Tuning a minibinder against ribosome-binding factor A

The starting design was a 70-residue helical minibinder that laid its third and fourth helices across ribosome-binding factor A from Lentisphaerota. All structures and binding outcomes here are computed predictions, not measurements.

Target sequence: MKESLRMTRINELLQHEIATILEKIIDRESGCLVSVTEVNTTPDLRCAKVYISIFGSAESKKKYMKAVEKNRIYIQSLIASVIKIKYTPVLDFELDRRLEAGDKVLSIINDLDNDNPSNE

Starting binder: SPYSEEDIQEMVRVIQDAQGISEEEARRMLQRIKHPELIETYANLARLGLRRLAREFVEFLARIIAKAAQ

Co-folded model of the target and the binder:
Amino acid sequence: MKESLRMTRINELLQHEIATILEKIIDRESGCLVSVTEVNTTPDLRCAKVYISIFGSAESKKKYMKAVEKNRIYIQSLIASVIKIKYTPVLDFELDRRLEAGDKVLSIINDLDNDNPSNE
Amino acid sequence: SPYSEEDIQEMVRVIQDAQGISEEEARRMLQRIKHPELIETYANLARLGLRRLAREFVEFLARIIAKAAQ
């Protein structure tokens, strides 16, 4: 119970800080929504899985995740400077697969963007 | 899974806050969406407890619609 609450608070802190860092350092396309949706940290604080939801094309998803992985060590160093816990976890970034319906949604959004062509 | 009037009202409030517009203008913007799949997406994210993502999704939609109107 108390450890579960502690881990919940650590996960929420990391989620917020990682989201802030990513917004500052990783370029995103204007038509692409990116959110850090979940962080699961091991109880020993050595590893954290970071789930990222991306509403964008398959190409945009790959490009964004590649950029995040290239910056993994730098992101970890920024976390170490902000968060006062005993260890800085190694970050494992994954796409959040619970939101695959988002691709259908983005298809509809593309149609909305194109509702001004001379022949709709 | 369907959405409720409460879901629509929450989306309207998010649009108002994000765009700095009246409720009437926000409702007109939401009507331009016209696709229940977008409203259902909001409702599903909210039910999953992904409230931050749900809010961000609506803000994102509002930006696309506002940009298209320029």
């Amino acid at each position: 119970m108390k450890e579960s609450l502690r881990m919940t608070r650590i996960n929420e802190l990391l989620q917020h800080e990682i989201a802030t860092i990513l917004e500052k350092i990783i370029d995103r396309e204007s038509g692409c929504l990116v959110s850090v949706t979940e962080v699961n940290t091991t109880p020993d604080l050595r590893c954290a899985k970071v789930y990222i939801s991306i509403f964008g094309s398959a190409e945009s998803k790959k490009k964004y995740m590649k950029a995040v992985e290239k910056n993994r060590i730098y992101i970890q160093s920024l976390i170490a400077s902000v968060i006062k816990i005993k260890y800085t976890p190694v970050l494992d970034f994954e796409l959040d697969r619970r939101l695959e319906a988002g691709d259908k949604v983005l298809s509809i959004i593309n149609d909305l963007d194109n509702d001004n062509p001379s022949n709709e | 899974s369907p959405y409720s009037e409460e879901d629509i009202q929450e989306m309207v409030r998010v649009i108002q806050d994000a765009q700095g517009i009246s409720e009437e203008e926000a409702r007109r913007m939401l009507q331009r969406i016209k696709h229940p799949e977008l409203i259902e997406t909001y409702a599903n994210l909210a039910r999953l407890g992904l409230r931050r993502l749900a809010r961000e999704f609506v803000e994102f939609l509002a930006r696309i619609i506002a940009k298209a109107a320029q």

Binder H35, E37 and L38 gathered around I108 on a target helix, while binder L50 and L53 met L99 in a target loop. Along helix 4, E56 hydrogen bonded to target S35, F57 covered target strand residues L33 and F55, F60 spanned target L33 and I109, and I64 rested against target D113. Each round mutated the working design, meaning the best binder so far.

Round 1 tried E to Q at position 56 and K to R at position 67, and the binder ended up with about the same predicted binding. Q56 kept the hydrogen bond to target S35, so that bond apparently needed no charge. R67 traded a glancing contact with target S30 for a salt bridge to target D113, without evident benefit. Neither mutation was kept.

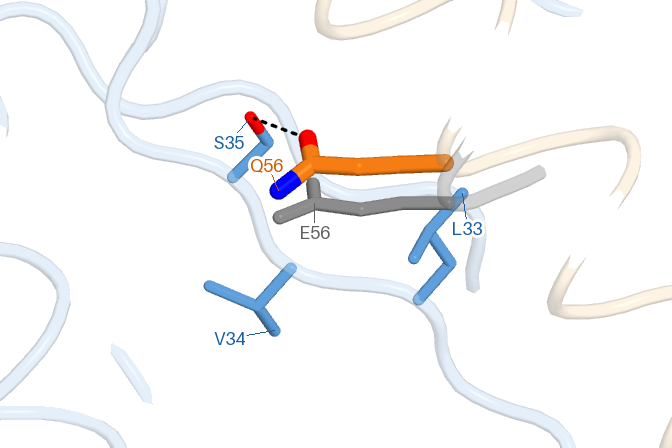
E to Q at position 56 beside target L33, V34 and S35, with the old side chain gray, the new one orange and target residues blue. Dashes in these pictures mark polar contacts in a single prediction; only those that persist from model to model count as bonds in the text.

In round 2, the modeled interface for R to W at position 32, L to V at 50 and L to I at 53 was worse than the working design's. No reliable pose emerged. R32, on helix 2, had made no steady contact, but both leucines had touched target L99, and their beta-branched replacements may have fitted there less well.

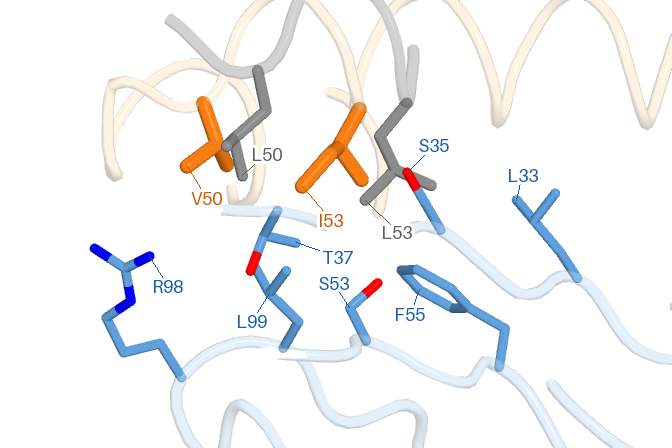
L to I at position 53 and L to V at 50, near target T37 and L99.

With R to Q at position 52 and K to R at 67 in place for round 3, predicted binding stayed level. Position 52 lost a faint contact with target H16, and R67 only grazed target S30 and D113, without the earlier salt bridge. The starting design stayed.

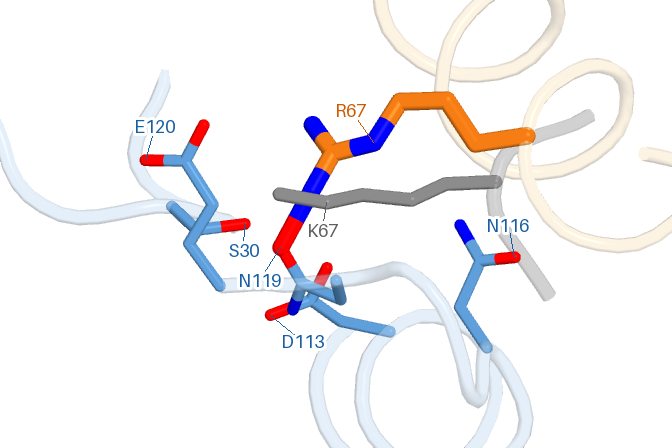
K to R at position 67, near target S30 and D113.

As for round 4, with N to E at position 44, L to M at 45 and E to Q at 56, the binder was predicted to bind about as well as before. On helix 3, E44 reached target L99 and M45 lay against target F55 and L99, while Q56 still bonded to target S35. The added packing brought no clear gain, and nothing was kept.

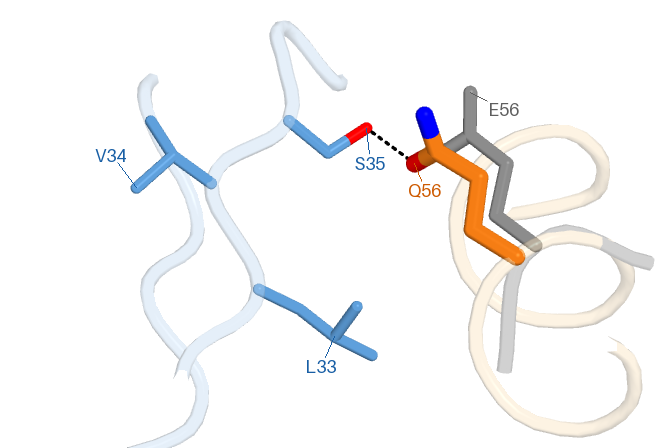
E to Q at position 56, near target L33, V34 and S35.

Round 5's interface, with E to K at position 37, E to D at 56 and K to I at 67, was predicted to be far worse. The binder could not be placed confidently. E37 had sat against target K104 and I108, so lysine may have brought charge repulsion, and the shorter D56 may have fallen short of target S35.

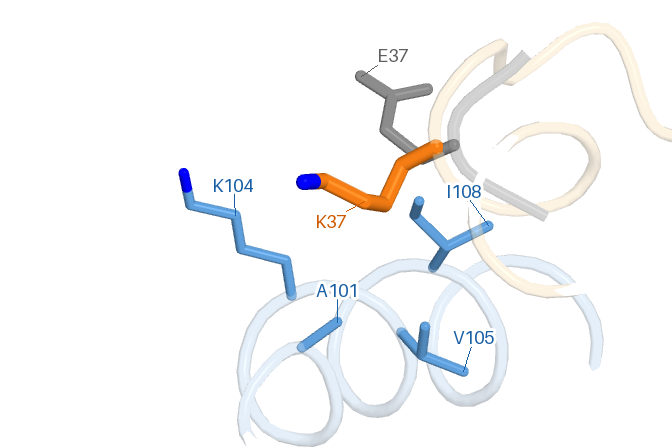
E to K at position 37, near target K104 and I108.

With R to Q at position 52 and I to A at 64 in round 6, predicted binding rose sharply, and this became the working design. Where I64 had pressed on target D113, A64 just brushed target I109 and L112, and Q52 lightly touched target V34 and S35. Binder L38, T41 and L48 gained packing on target I109, F55 and R98 respectively, although E56 lost its hydrogen bond and F60 some of its packing. Removing a bulky hydrophobe beside an aspartate may have let the helices settle better, but the alanine was never tested alone.

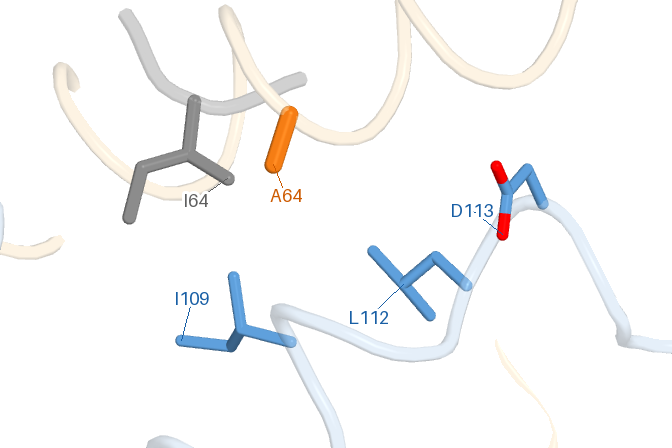
I to A at position 64, near target I109, L112 and D113.

Round 7 brought F to K at position 57, L to Q at 61 and A to I at 68, and predicted binding ended up far worse, with no dependable pose. F57 had covered target L33, F55, V105 and I109, and L61 had also met target I109. Burying charged or polar groups on so greasy a patch was probably costly.

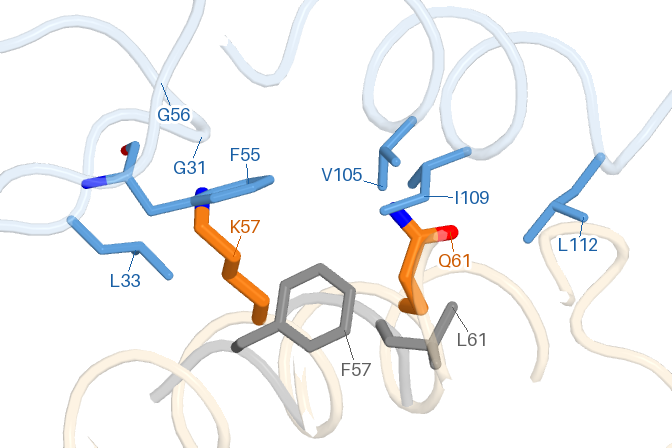
F to K at position 57 and L to Q at 61, overlaid on the earlier pose near target L33, F55 and I109.

For round 8, the computed interface with L to F at position 53 and A to I at 68 was far worse than the working design's. L53 had nestled against target L33, V34, S35 and S53, and A68 against target L112 and D113. Either larger side chain could have crowded its site, though there was no trustworthy pose to check.

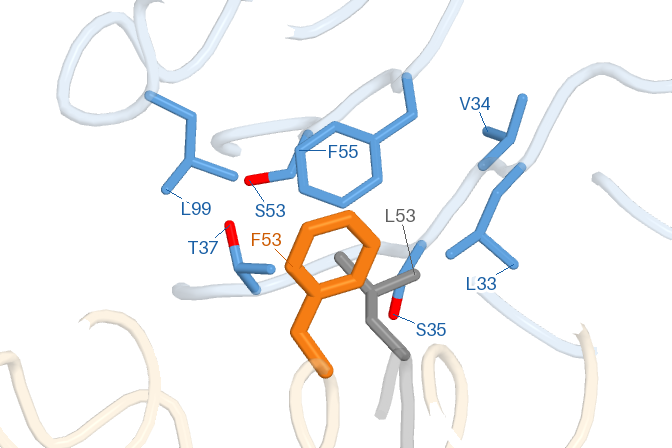
L to F at position 53, near target L33, V34, S35 and S53.

With Q to F at position 52, A to P at 64 and A to V at 68 in round 9, predicted binding fell steeply and the placement became uncertain. Proline may have disrupted helix 4 where it passed target I109 and L112, while valine added bulk beside target L112 and D113.

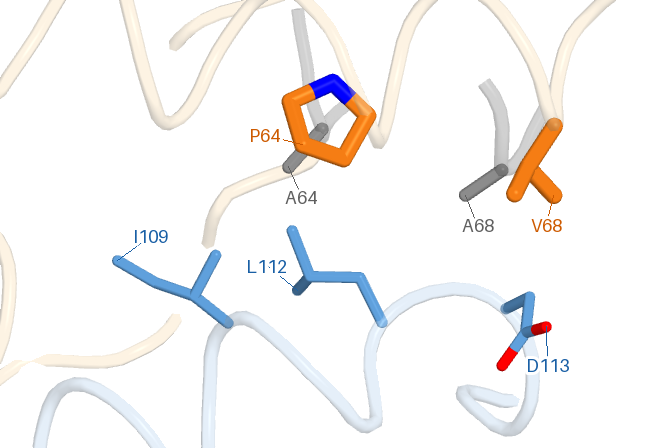
A to V at position 68 and A to P at 64, overlaid on the earlier pose near target I109, L112 and D113.

As for round 10, with L to M at position 45, E to Q at 56 and F to Y at 57, the binder was predicted to bind better. Position 45 moved from target L99 to F55, an aromatic surface that suits flexible methionine. Q56 stayed on target L33 and added a hydrogen bond to the backbone of target V34, plausibly because an amide can donate one. Y57 held target L33 and F55 but gave up V105 and I109. Binder K34 also gained contact with target D115, and binder F60 with target L33. All three mutations entered the working design, with their separate contributions unresolved.

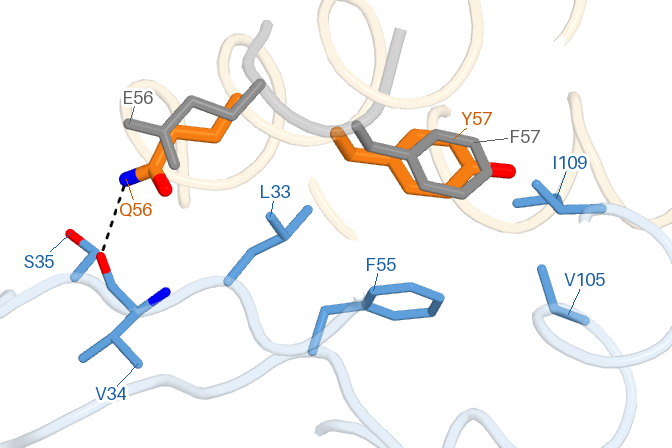
F to Y at position 57 and E to Q at 56, near target L33, V34 and F55.

Round 11's modeled interface, with M to I at position 45, L to N at 50 and Q to R at 52, was far worse. I45 left target F55 for L99, and N50 exchanged packing on target S53 and L99 for a hydrogen bond to target T37. R52 dropped a hydrogen bond to target S35 and formed a salt bridge with target E23. The new polar contacts apparently could not repay the lost packing on the strands.

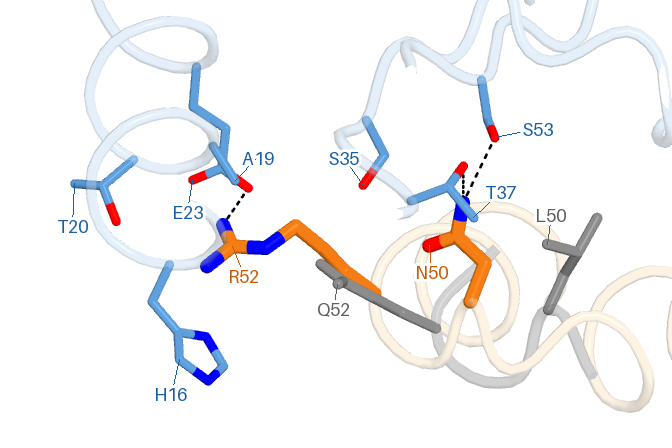
L to N at position 50 and Q to R at 52, near target E23, S35 and T37.

With L to Q at position 53 and L to Y at 61 in round 12, predicted binding dropped heavily, leaving no convincing pose. Glutamine probably suited the site around target L33 poorly, and tyrosine may have been too large against target I109.

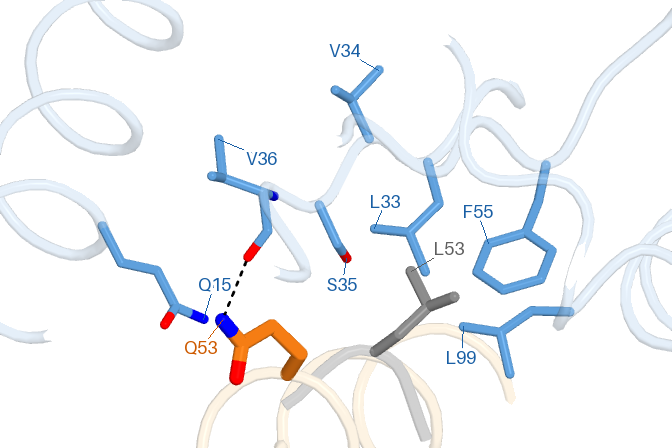
L to Q at position 53, near target L33, V34 and S35.

Round 13 tried K to E at position 34 and L to P at 61, and the binder ended up far worse in predicted binding, with no settled placement. Loop residue K34 had touched target D115 and bonded to its backbone, so glutamate may have been repelled. Proline could equally have kinked helix 4 and spoiled the contact with target I109.

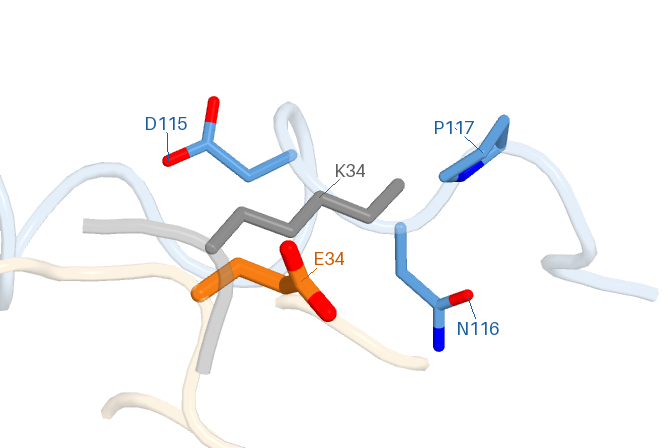
K to E at position 34, overlaid on the earlier pose near target D115.

In round 14, the interface for N to Q at position 44 and L to V at 53 was computed to be far worse. Q44 gained a hydrogen bond to the backbone of target R98, but the shorter V53 no longer reached target S53. Binder Q56 lost its bond to target V34 and Y57 came off target L33, suggesting a looser fit along that strand.

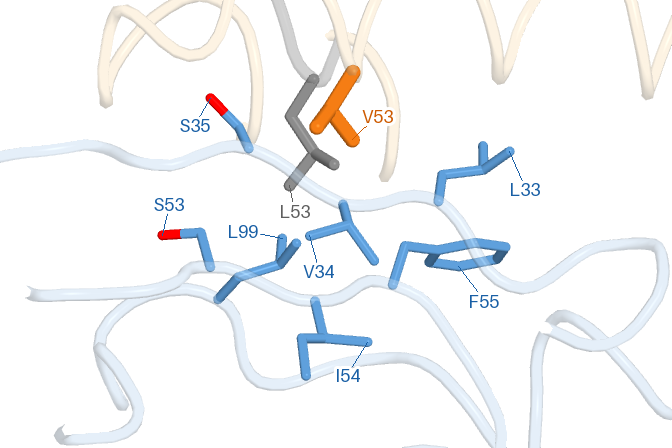
L to V at position 53, near target L33, S35 and S53.

With K to W at position 34 and Q to S at 52 in round 15, predicted binding fell a long way. The old side chains had hydrogen bonded to target D115 and S35 respectively. Tryptophan lacks lysine's charge and serine lacks glutamine's reach, but without a reliable pose the cause stayed open.

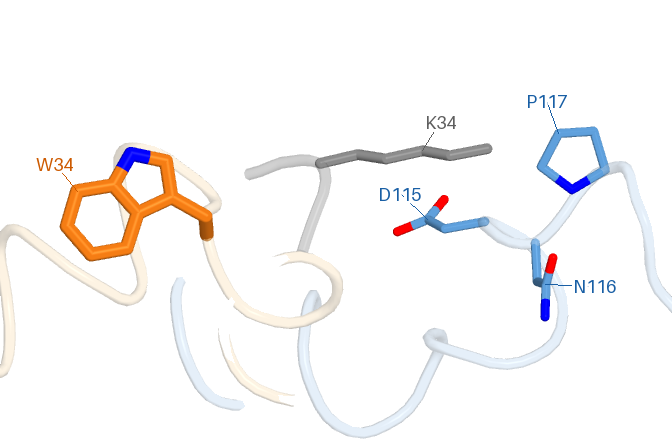
K to W at position 34, overlaid on the earlier pose near target D115, N116 and P117.

As for round 16, with L to Y at position 38 and L to N at 50, the binder was expected to bind far worse and found no clear pose. Tyrosine may have overfilled the space against target I108 and I109, while asparagine removed a hydrophobic partner for target L99.

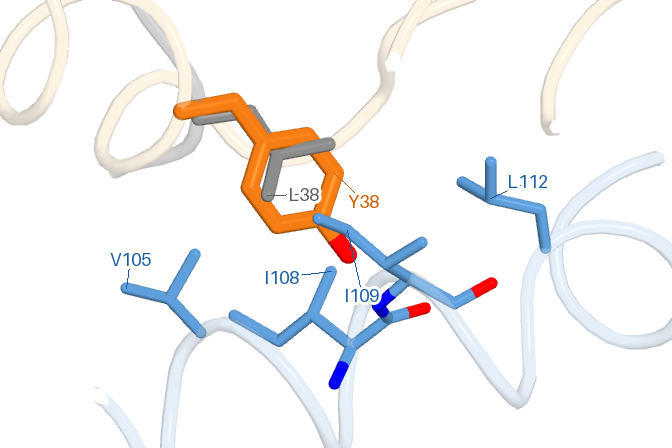
L to Y at position 38, overlaid on the earlier pose near target I108 and I109.

Round 17's predicted interface, with N to L at position 44, Q to K at 52 and F to L at 60, was far worse. F60 had spanned target G31, L33, L106 and I109, whereas L60 only skimmed the area, and the pose shifted. K52 lost the bond to target S35. New packing by L44 on target R98 and L99 apparently did not compensate.

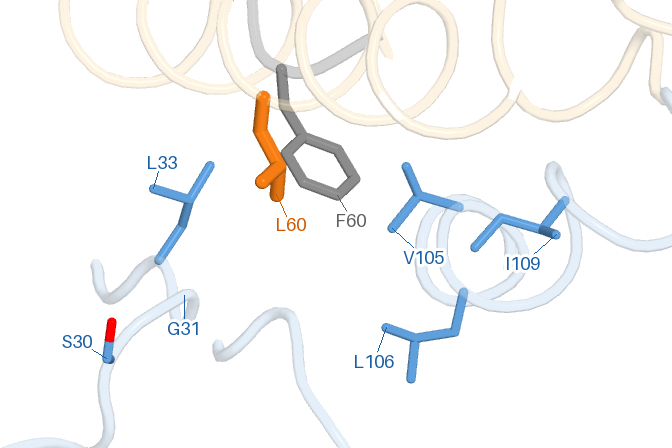
F to L at position 60, near target G31, L33, L106 and I109.

With L to I at position 38, L to M at 53 and F to K at 60 in round 18, predicted binding fell sharply. I38 lost target I109 and K60 retained only target G31, although M53 kept leucine's contacts and added target L99. Uncovering the hydrophobic surface around target I109 was a plausible cause.

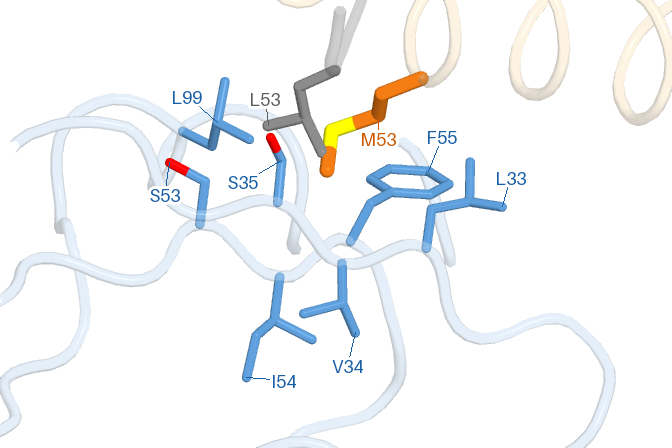
L to M at position 53, near target L33, S53 and L99.

Round 19 tried H to F at position 35, E to D at 37 and A to L at 68, and predicted binding ended up far worse, with no credible pose. Phenylalanine could not supply histidine's hydrogen bond to target D115. Aspartate may have strained the salt bridge to target K104, and leucine may have crowded target L112 and D113.

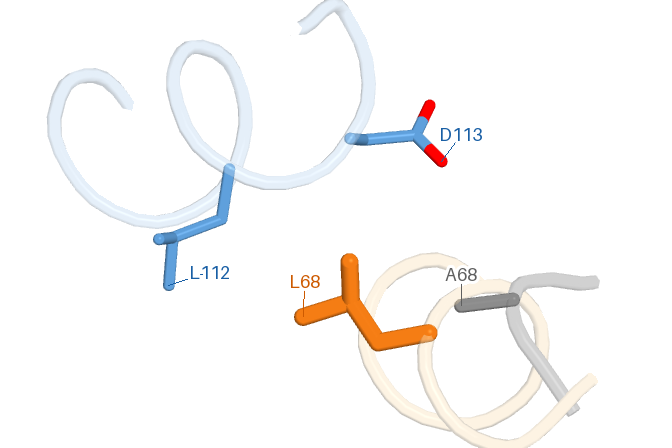
A to L at position 68, near target L112 and D113.

The best design was the one from round 10, carrying M45, Q52, Q56, Y57 and A64. It was predicted to bind far better than the start, with a confidently modeled interface.

Final binder: SPYSEEDIQEMVRVIQDAQGISEEEARRMLQRIKHPELIETYANMARLGLRQLARQYVEFLARAIAKAAQ

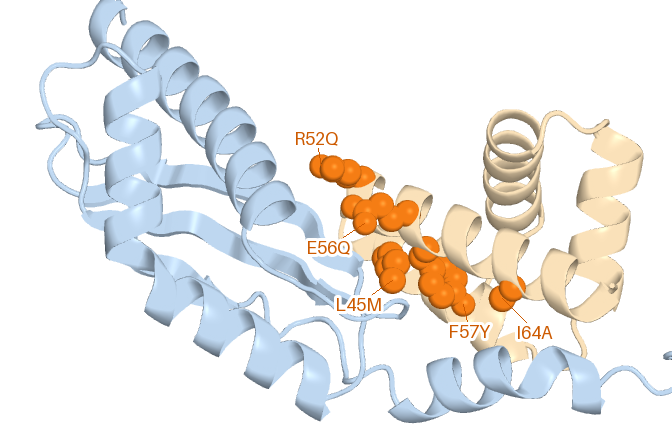
The final complex, with the target pale blue, the binder pale orange and side chains that differ from the start as orange spheres.

Overall, the predictions favored closely fitted hydrophobic cover across the target's strands and neighboring helix. On the binder, that meant aromatic rings at 57 and 60 over target L33, leucine at 53 on the strands, M45 and T41 on target F55, leucines at 38 and 61 on target I109, and leucines at 48 and 50 on target L99. Small alanines at 64 and 68 suited the approach to target L112. Around this core, the favored design placed K34 and H35 by target D115, E37 by target K104, and glutamines at 52 and 56 bonding to target S35 and V34.

The predictions disfavored polar or charged replacements in the core, proline in helix 4, extra bulk at 68, like charges facing target K104 or D115, and new polar contacts gained at the cost of packing. Because the mutations always came in groups, each single-position preference remains an inference.